Fitting a minibinder to a phosphoribosyltransferase domain

A surface that mixes aromatic rings with charged groups poses an awkward problem. A binder gains by shielding the rings from water, but pays for any charge it buries without a partner. Our target, a phosphoribosyltransferase domain-containing protein from the TACK group, presents this mixture on a site made mostly of loops.

Target sequence: MVSSSPDNTNSSGDSYFTADNPLAPQCKIVKTNGGAMRFLPVTPERAVELSFKLAKLIKESGYKFDVIVSIHRGGMVISRLLSDYLDVRDIRAIRVEHYSAVEKGESARVVEPISRKLNGEKVLLVDDVADTGESLRVAREYLLSMGASEVRIATLHYKPWSSVKPEYFVEQTDKWVVYFWERAETAKYLRDKLKKDGICEAEINRILEEEAGIPDYIIDWVTRG

Starting minibinder, 87 residues: MRRFTEEEERLAEELGELIVASARGESPEAREAAERLASLSEEELVLAARWALRQAPFDVDGIVGYLRKVLGGDTEAVNRAVARARE

Modelled complex:
């Protein structure tokens, strides 16, 4: 990467690169060069719209579900909306942890199980995005082992490289999706990363607000700590 | 340890575009992209890994897993490339 390109402990850097700010030379900026930080912000209203489109896809399939199972946490908001739109009152959660080691490949396991076994129910398994697919694969296998007769997967987004393709999804994207329910976590991560790369505060805030779609009040919140 | 040259950065971005194109579907363009990925040299694979490591943190494992799949399950070649890209 870029700015003080010599320091690999800061990891320059990424698909962005730094340059001196010509208007404030002590301050580094991010160059736009097709970098990894291509964002797709998802506002509360857009998330509701996407969730309704997802419900339409599910309803139009003609397949009826007895239980919605949310993957904690990404699926929680979407599952509540789908419960309303599809009139499925039995909504449960599981938590899947994965111990991702890029060198060894992804592996995952269920660490918070469903509240009770299934007895032939048809399950709609919900998450926000199918990114690696491993958590979804493990969750599907788990639910079948717990007595589900069928498990189908619904997400808002689907990454091209995911090993699992949801039966229902609204959009495919290769961008960094920033859902409104994770804005604070995203802002904290990005601030830490960009500060380590020498990016100035003003440019960090511009990226958070203008590119990642994170509102000023959340930016202020994470800045104050 | 060396940093990316400008030409390496350009190639890494081109390889990233190739990864995305190959993964998007089954069009002739996607198949051609997958064939190109399968034929990468070791040095090119390091640059592809560098691009992957620069993506959103939740996407890195998915991209690396996809590269393993395209290379016929050659987990060691991809792992070596990732390790070198982290240098």
């Amino acid at each position: 990467m870029v700015s003080s390109s010599p320091d690999n402990t800061n990891s320059s850097g990424d698909s962005y690169f730094t340059a001196d700010n010509p208007l404030a030379p002590q301050c580094k900026i991010v160059k736009t060069n097709g970098g990894a930080m291509r964002f797709l912000p998802v506002t509360p209203e857009r998330a509701v719209e996407l969730s309704f489109k997802l419900a339409k896809l599910i309803k139009e399939s003609g397949y009826k579900f007895d239980v919605i199972v949310s993957i904690h946490r990404g699926g929680m908001v979407i599952s509540r909306l789908l419960s309303d739109y599809l009139d499925v009152r039995d909504i449960r959660a599981i938590r899947v942890e994965h111990y991702s080691a890029v060198e060894k490949g992804e592996s995952a396991r269920v660490v918070e199980p469903i509240s009770r076994k299934l007895n032939g129910e048809k399950v709609l398994l919900v998450d926000d995005v199918a990114d690696t697919g491993e958590s979804l694969r493990v969750a599907r296998e788990y639910l079948l082992s717990m007595g589900a007769s069928e498990v189908r997967i619904a997400t808002l987004h689907y990454k091209p490289w995911s090993s699992v393709k949801p039966e229902y999804f609204v959009e495919q994207t290769d961008k960094w999706v920033v859902y409104f329910w994770e804005r604070a976590e995203t802002a904290k991560y990005l601030r830490d990363k960009l500060k380590k790369d020498g990016i100035c505060e003003a440019e960090i805030n511009r990226i958070l607000e203008e590119e990642a779609g994170i509102p000023d009040y959340i930016i202020d919140w994470v800045t104050r700590g | 340890m060396r940093r990316f040259t400008e030409e390496e950065e350009r190639l890494a971005e081109e390889l990233g575009e190739l990864i995305v194109a190959s993964a998007r579907g089954e069009s002739p363009e996607a198949r051609e992209a997958a064939e190109r990925l399968a034929s990468l040299s070791e040095e090119e694979l390091v640059l592809a890994a560098r691009w992957a490591l620069r993506q959103a943190p939740f996407d890195v494992d998915g991209i690396v897993g996809y590269l393993r799949k395209v290379l016929g399950g050659d987990t060691e070649a991809v792992n070596r490339a990732v390790a070198r890209a982290r240098e």

Every structure and outcome here is computed, not measured in an experiment. Each trial makes substitutions in the best design so far and is compared with it. Residues belong to the binder unless marked as the target's.

Trial 1. Do Asp61→Ser and Asn79→Lys leave the target bound more firmly?

Result: No, predicted binding is far weaker. Asp61 in helix 4 grazes target Ser100 and Thr132, while Asn79 in helix 5 brushes target Val102 and Glu103. The variant cannot be placed reliably on the target. Such light contacts don't explain the loss, and neither substitution can be singled out.

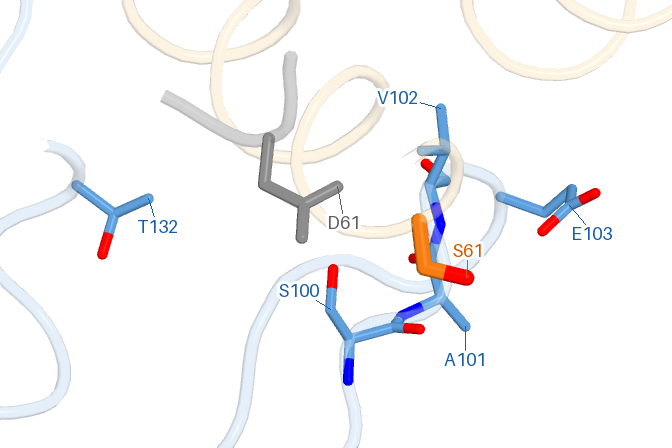
Asp61→Ser laid onto the earlier pose, with the old side chain gray, the new one orange and target residues including Ser100, Val102 and Thr132 blue. These views use one predicted model apiece and draw its polar contacts as dashes; the description keeps to bonds found in a majority of the models.

Trial 2. Where does Ala23→Thr land relative to the starting design?

Result: Far below it in the predictions. Ala23 in helix 1 rests against target Pro160, and with threonine no dependable arrangement emerges. Threonine is larger, more polar and less suited to a helix, any of which could spoil a close fit against the proline ring.

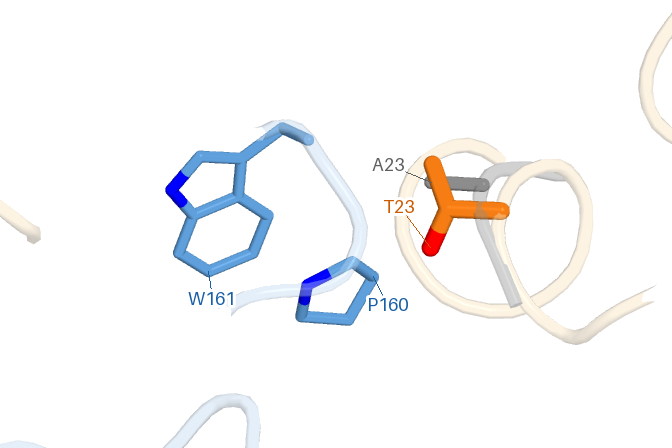
Ala23→Thr laid onto the earlier pose, with target Pro160 and Trp161.

Trial 3. Does Ala56→Ser improve binding?

Result: Yes, predicted binding improves, and Ser56 is carried forward. Both residues, in the loop before helix 4, lie against target Trp176. The binder shifts, however, and Ala23 gains contact with target Trp161. Serine adds only a hydroxyl, so the benefit may come from this reseating.

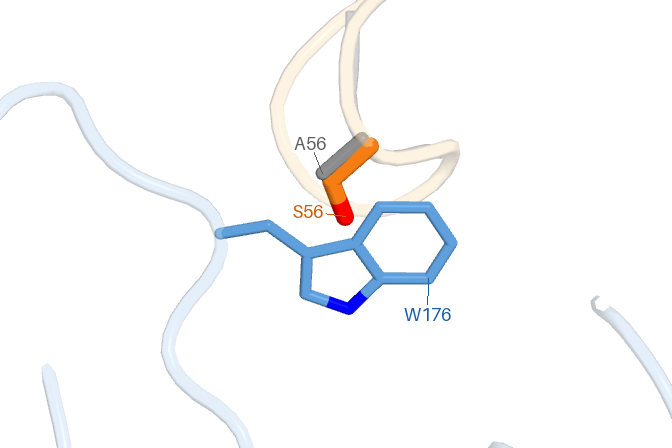
Ala56→Ser with target Trp176.

Trial 4. How does Val20→Ile affect recognition of the target?

Result: Modelled recognition looks essentially the same, so valine stays. The binder moves, but either side chain reaches from helix 1 to target Asp174. Isoleucine's extra carbon finds no new partner.

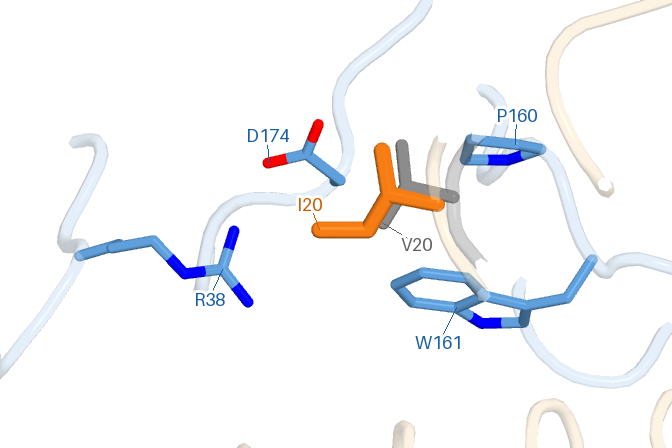
Val20→Ile with target Arg38, Pro160, Trp161 and Asp174.

Trial 5. Is binding preserved with Glu13→Asp?

Result: Yes, it is predicted to be essentially preserved, and the substitution is not kept. Neither acid at this helix 1 position holds a lasting contact with the target. Glu9 loses touch with target Phe17, at little apparent cost.

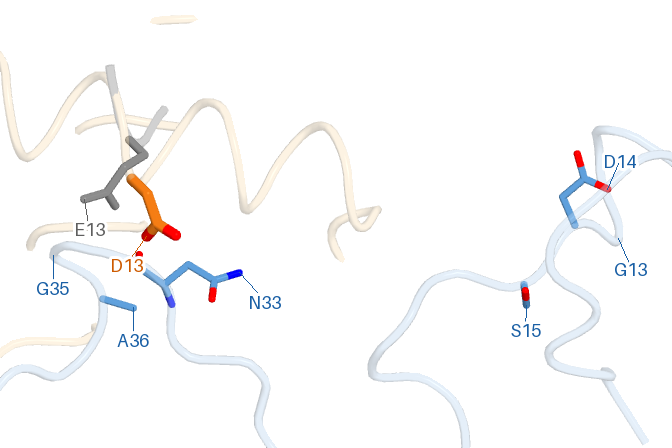
Glu13→Asp with target residues including Asp14, Gly35 and Ala36.

Trial 6. Is the target held more firmly with Val20→Glu and Gly73→Arg?

Result: No, it is expected to be held far less firmly. Val20 lies against target Asp174, whereas loop residue Gly73 has no regular partner. The variant finds no convincing placement. Repulsion between the new glutamate and that aspartate is plausible, though Arg73 may contribute.

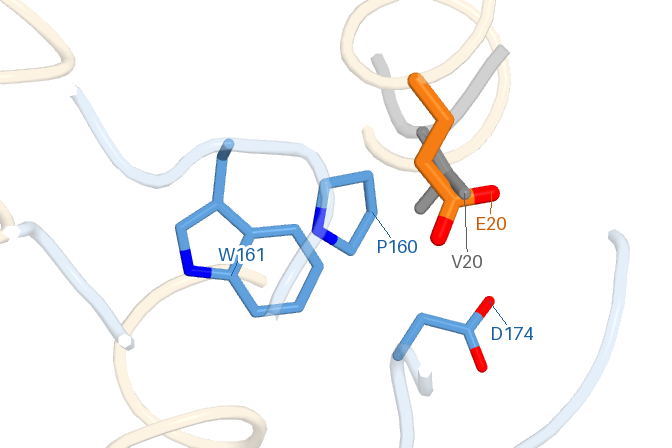
Val20→Glu with target Pro160, Trp161 and Asp174.

Trial 7. Where do Glu13→Val and Asp61→Arg land relative to the best design so far?

Result: Above it in the predictions, and both are carried forward. Where Glu13 had no steady partner, Val13 nestles against target Gly35 and Ala36. Asp61 sat against target Glu106, acid beside acid. Arg61 instead touches target His98 and Val102 and hydrogen bonds to the backbone of target Ser100.

As the binder shifts, the Leu53 backbone hydrogen bonds to target Lys193, Gln55 bonds to the backbone of target Ala36, and Val60 meets target Val102. Arg24 lets go of target Gln172, and Pro57 of target Trp176. Added nonpolar contact and relief of repulsion may both help, but their shares are unknown, and trial 1 also removed Asp61 yet fared badly.

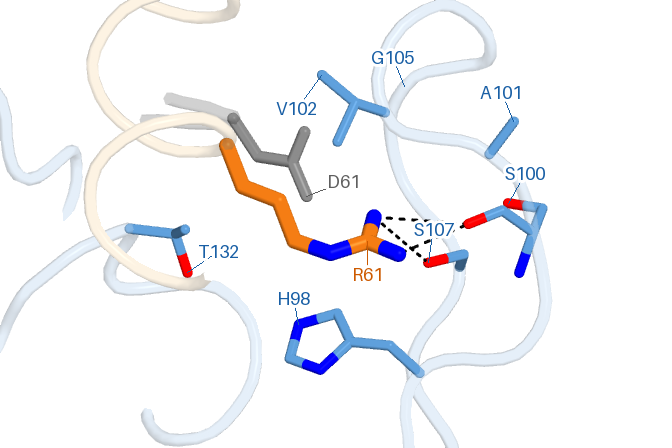
Asp61→Arg with target residues including His98, Ser100 and Val102.

Trial 8. Do Arg54→Lys and Gly62→Asn improve binding?

Result: No, they make predicted binding far worse. Arg54 in helix 3 skims target residues including Met37, Trp176 and Asp197. Gly62 in helix 4 lies just within reach of target Asp131, Thr132 and Trp161. The variant's placement is uncertain. Asparagine may crowd the space glycine leaves open, or lysine may poorly replace arginine's broad tip.

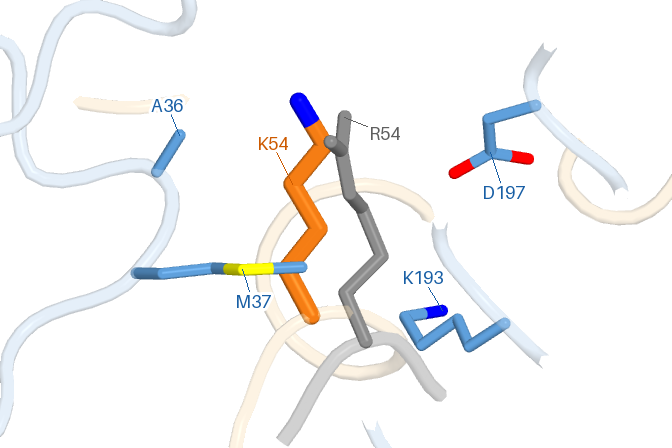
Arg54→Lys with target Ala36, Met37, Lys193 and Asp197.

Trial 9. What do Asp59→Thr and Ile63→Met do to recognition?

Result: Modelled recognition suffers badly. Both helix 4 positions touch target Trp161 before and after. Asp59 forms a salt bridge with target Lys159, despite the like charge of target Asp131 nearby, while neutral Thr59 hydrogen bonds to both. Arg61 loses target Ser100 and Val102, although Arg24 regains target Gln172 and Phe58 settles against target Asp131. The salt bridge may be worth more than its replacements, or methionine may fit the tryptophan less well.

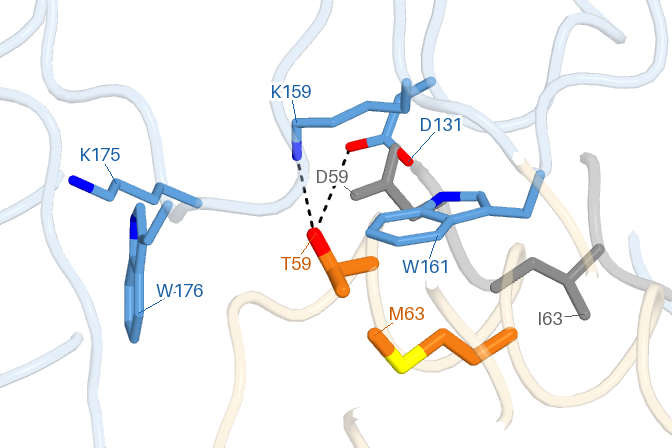
Asp59→Thr and Ile63→Met with target residues including Asp131, Lys159 and Trp161.

Trial 10. Is binding preserved with Gln55→His and Phe58→Asn?

Result: Predicted binding is preserved and improved, and both are carried forward. In the loop, Gln55 hydrogen bonded to the backbone of target Ala36. His55 instead leans on target Trp161 and hydrogen bonds to target Arg38 and the backbone of target Asp174. In helix 4, Phe58 only grazed target Asp131 and Thr132, whereas Asn58 sits against that aspartate and hydrogen bonds to it.

The binder shifts, and Arg54 engages target Gly35 as Val13 leaves it. Val60 parts from target Val102, and Arg61 loses its bond to target Ser100. Either substitution could drive the gain: histidine offers a ring with polar edges to a mixed surface, and an amide should suit an aspartate better than a phenyl ring does.

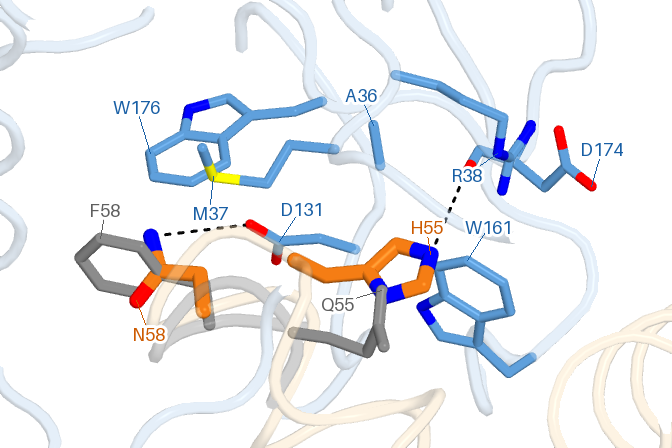
Gln55→His and Phe58→Asn with target residues including Arg38, Asp131, Trp161 and Asp174.

Trial 11. Do Arg50→Ser and Arg68→Asn give a firmer hold on the target?

Result: No, the computed hold is far weaker. Arg50 in helix 3 hydrogen bonds to the backbone of target Asp14 and lies along target Ser15, while Arg68 in helix 4 only brushes target Gly105. No reliable complex emerges for the variant. Serine probably cannot match the reach of Arg50, but the pair also removes two positive charges, so the cause stays open.

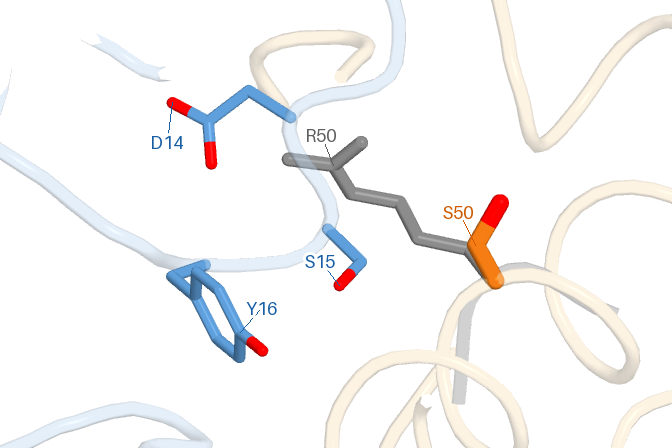
Arg50→Ser laid onto the earlier pose, with target Asp14, Ser15 and Tyr16.

Trial 12. Where does a variant with Met1→Lys and Ile63→Met rank?

Result: It is predicted to fall far below the best design so far. The terminal Met1 touches target Ser12, while Lys1 has no lasting partner. Met63, like isoleucine, contacts target Trp161. Ala23 also reaches that ring, and Arg24 gains a salt bridge to target Asp174, so the contacts hardly explain the drop. Sharing Met63 with trial 9 makes it a suspect, though neither trial isolates it.

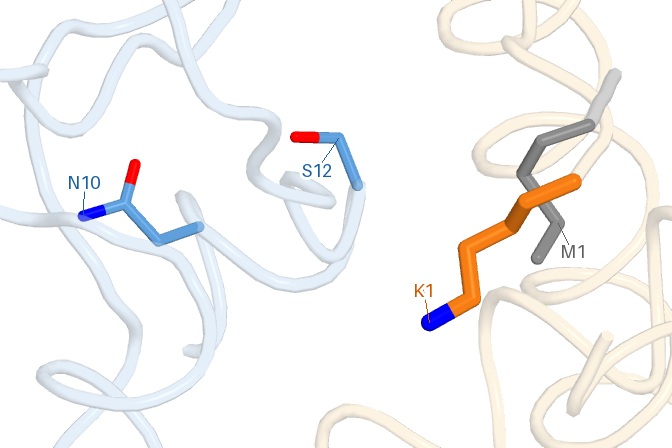
Met1→Lys with target Asn10 and Ser12.

Trial 13. Does Glu6→His improve binding?

Result: No, the predicted effect is roughly neutral, and Glu6 stays. In helix 1, a glancing contact with target Phe17 gives way to a hydrogen bond with target Asp7. Meanwhile His55 loses its bond to target Arg38, so gain and loss may cancel.

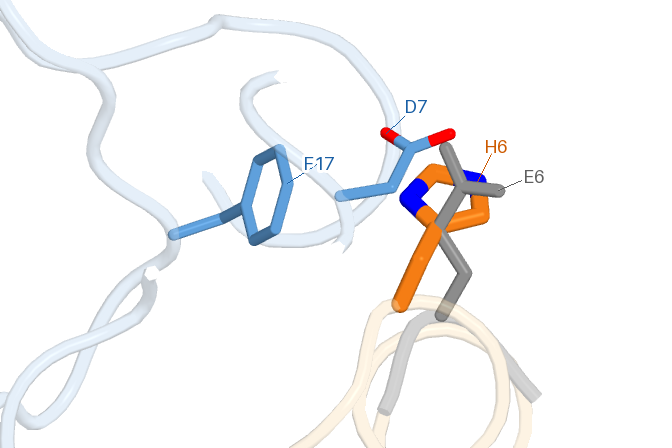
Glu6→His with target Asp7 and Phe17.

Trial 14. How does recognition respond to Ala23→Leu?

Result: Modelled recognition suffers. Leucine keeps alanine's contact with target Pro160 and adds target Trp161, but Tyr66 loses that tryptophan and His55 its bond to target Arg38. The larger side chain seems to win contact at its neighbours' expense. Together with threonine in trial 2, this suggests limited room.

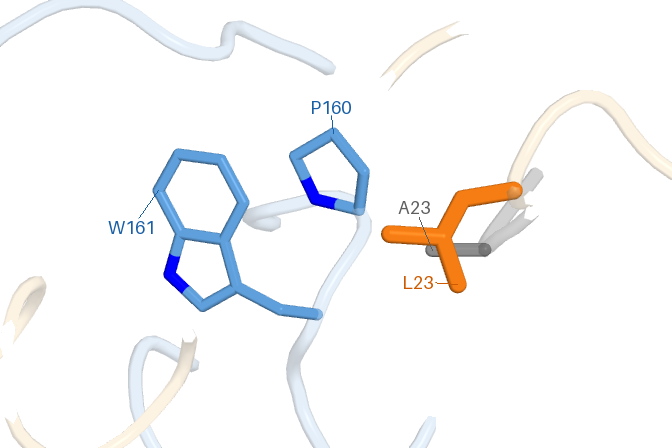
Ala23→Leu with target Pro160 and Trp161.

Trial 15. Is binding preserved with Asp59→Val and Glu87→Asn?

Result: No, predicted binding is greatly reduced. Asp59 pairs with target Lys159 and touches target Trp161, whereas the terminal Glu87 merely skims target Ser12 and Gly13. The variant has no trustworthy placement. Valine cannot form the salt bridge, which seems the likelier cause, although Asn87 cannot be ruled out.

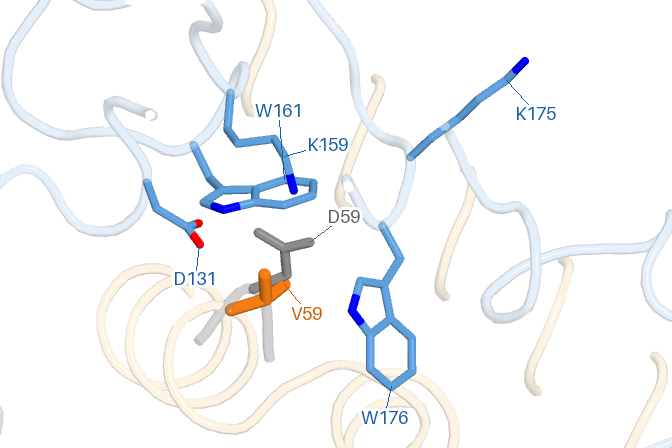
Asp59→Val with target residues including Asp131, Lys159 and Trp161.

Trial 16. Does Val20→Leu leave the target bound more firmly?

Result: No, about as firmly in the prediction, so valine stays. Leucine retains target Asp174 and adds target Pro160 and Trp161, while Asp59 gains contact with target Lys159. Perhaps offsetting this, His55 loses its bond to target Arg38 and Asn58 disengages from target Asp131.

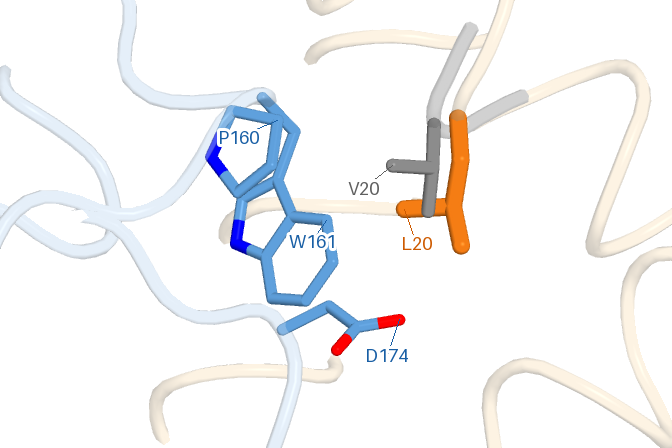
Val20→Leu with target Pro160, Trp161 and Asp174.

Trial 17. Where do Arg3→Glu and Ile63→Ala land relative to the best design so far?

Result: Far below it in the predictions. Arg3, in the opening loop, has no consistent target contact, while Ile63 presses on target Trp161. The variant cannot be positioned with confidence. Alanine is probably too short to cover the ring, though the charge reversal could also matter.

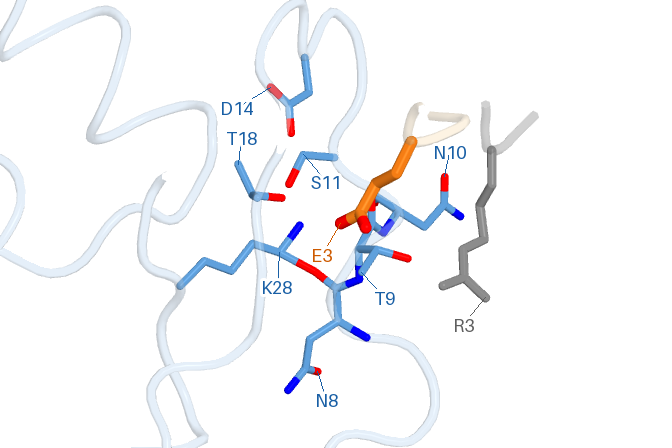
Arg3→Glu laid onto the earlier pose, with target residues including Asn10, Asp14 and Lys28.

Trial 18. What is the effect of Glu9→Leu and Ser56→Phe on recognition?

Result: Modelled recognition suffers severely. Glu9 in helix 1 rests on target Phe17 and Ser56 on target Trp176, and no clear arrangement survives their replacement. Alanine and serine both fit at position 56, so phenylalanine may be too bulky, but its effect cannot be separated from that of Leu9.

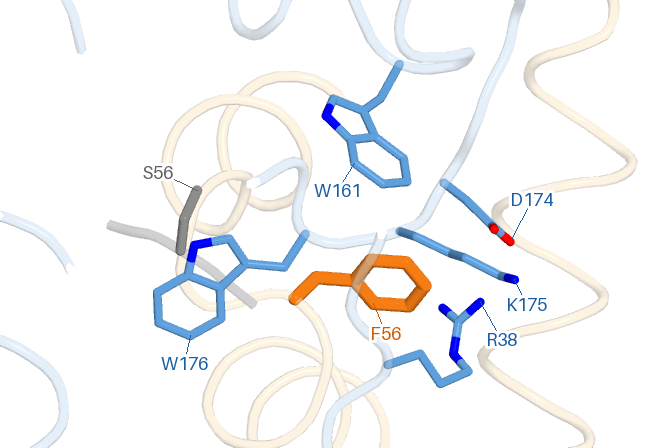
Ser56→Phe laid onto the earlier pose, with target residues including Trp161, Asp174 and Trp176.

The best design overall comes from trial 10. It carries Glu13→Val, Gln55→His, Ala56→Ser, Phe58→Asn and Asp61→Arg, ranks far above the start, and has a confidently predicted interface.

Its sequence: MRRFTEEEERLAVELGELIVASARGESPEAREAAERLASLSEEELVLAARWALRHSPNDVRGIVGYLRKVLGGDTEAVNRAVARARE

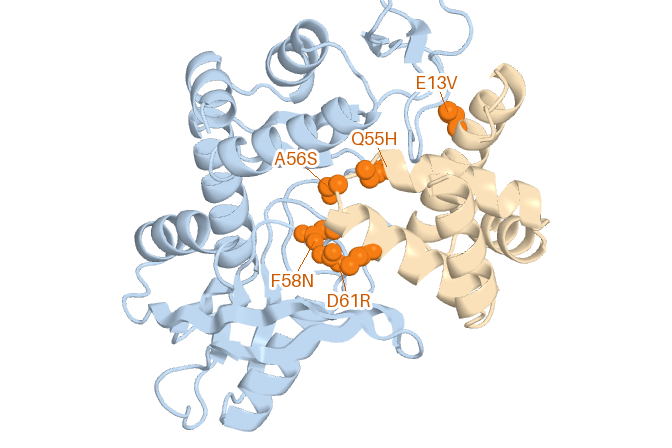
The whole final complex, with the target pale blue, the binder pale orange and side chains that differ from the start as orange spheres.

What does this target want from a binder? The predictions favor an interface centred on helix 4 and the loop before it. His55, Asp59, Ile63 and Tyr66 gather around target Trp161, with the acid at 59 paired to target Lys159. They favor a small serine at 56 against target Trp176, a polar amide at 58 facing target Asp131, and arginine at 61 beside target Glu106. Further out, they favor alanine at 23 against target Pro160, valine at 13, a medium nonpolar residue at 20, and arginines at 50 and 54 that reach the backbone of the target's loops.

The clearest thing to avoid is a larger residue at 23. The predictions also caution against bulk at 56 or 62, an acid at 20, and replacing Arg50, Asp59 or Ile63. Those warnings rest on paired substitutions, as do the preferences at 13, 54, 55, 58 and 61, so they are less certain.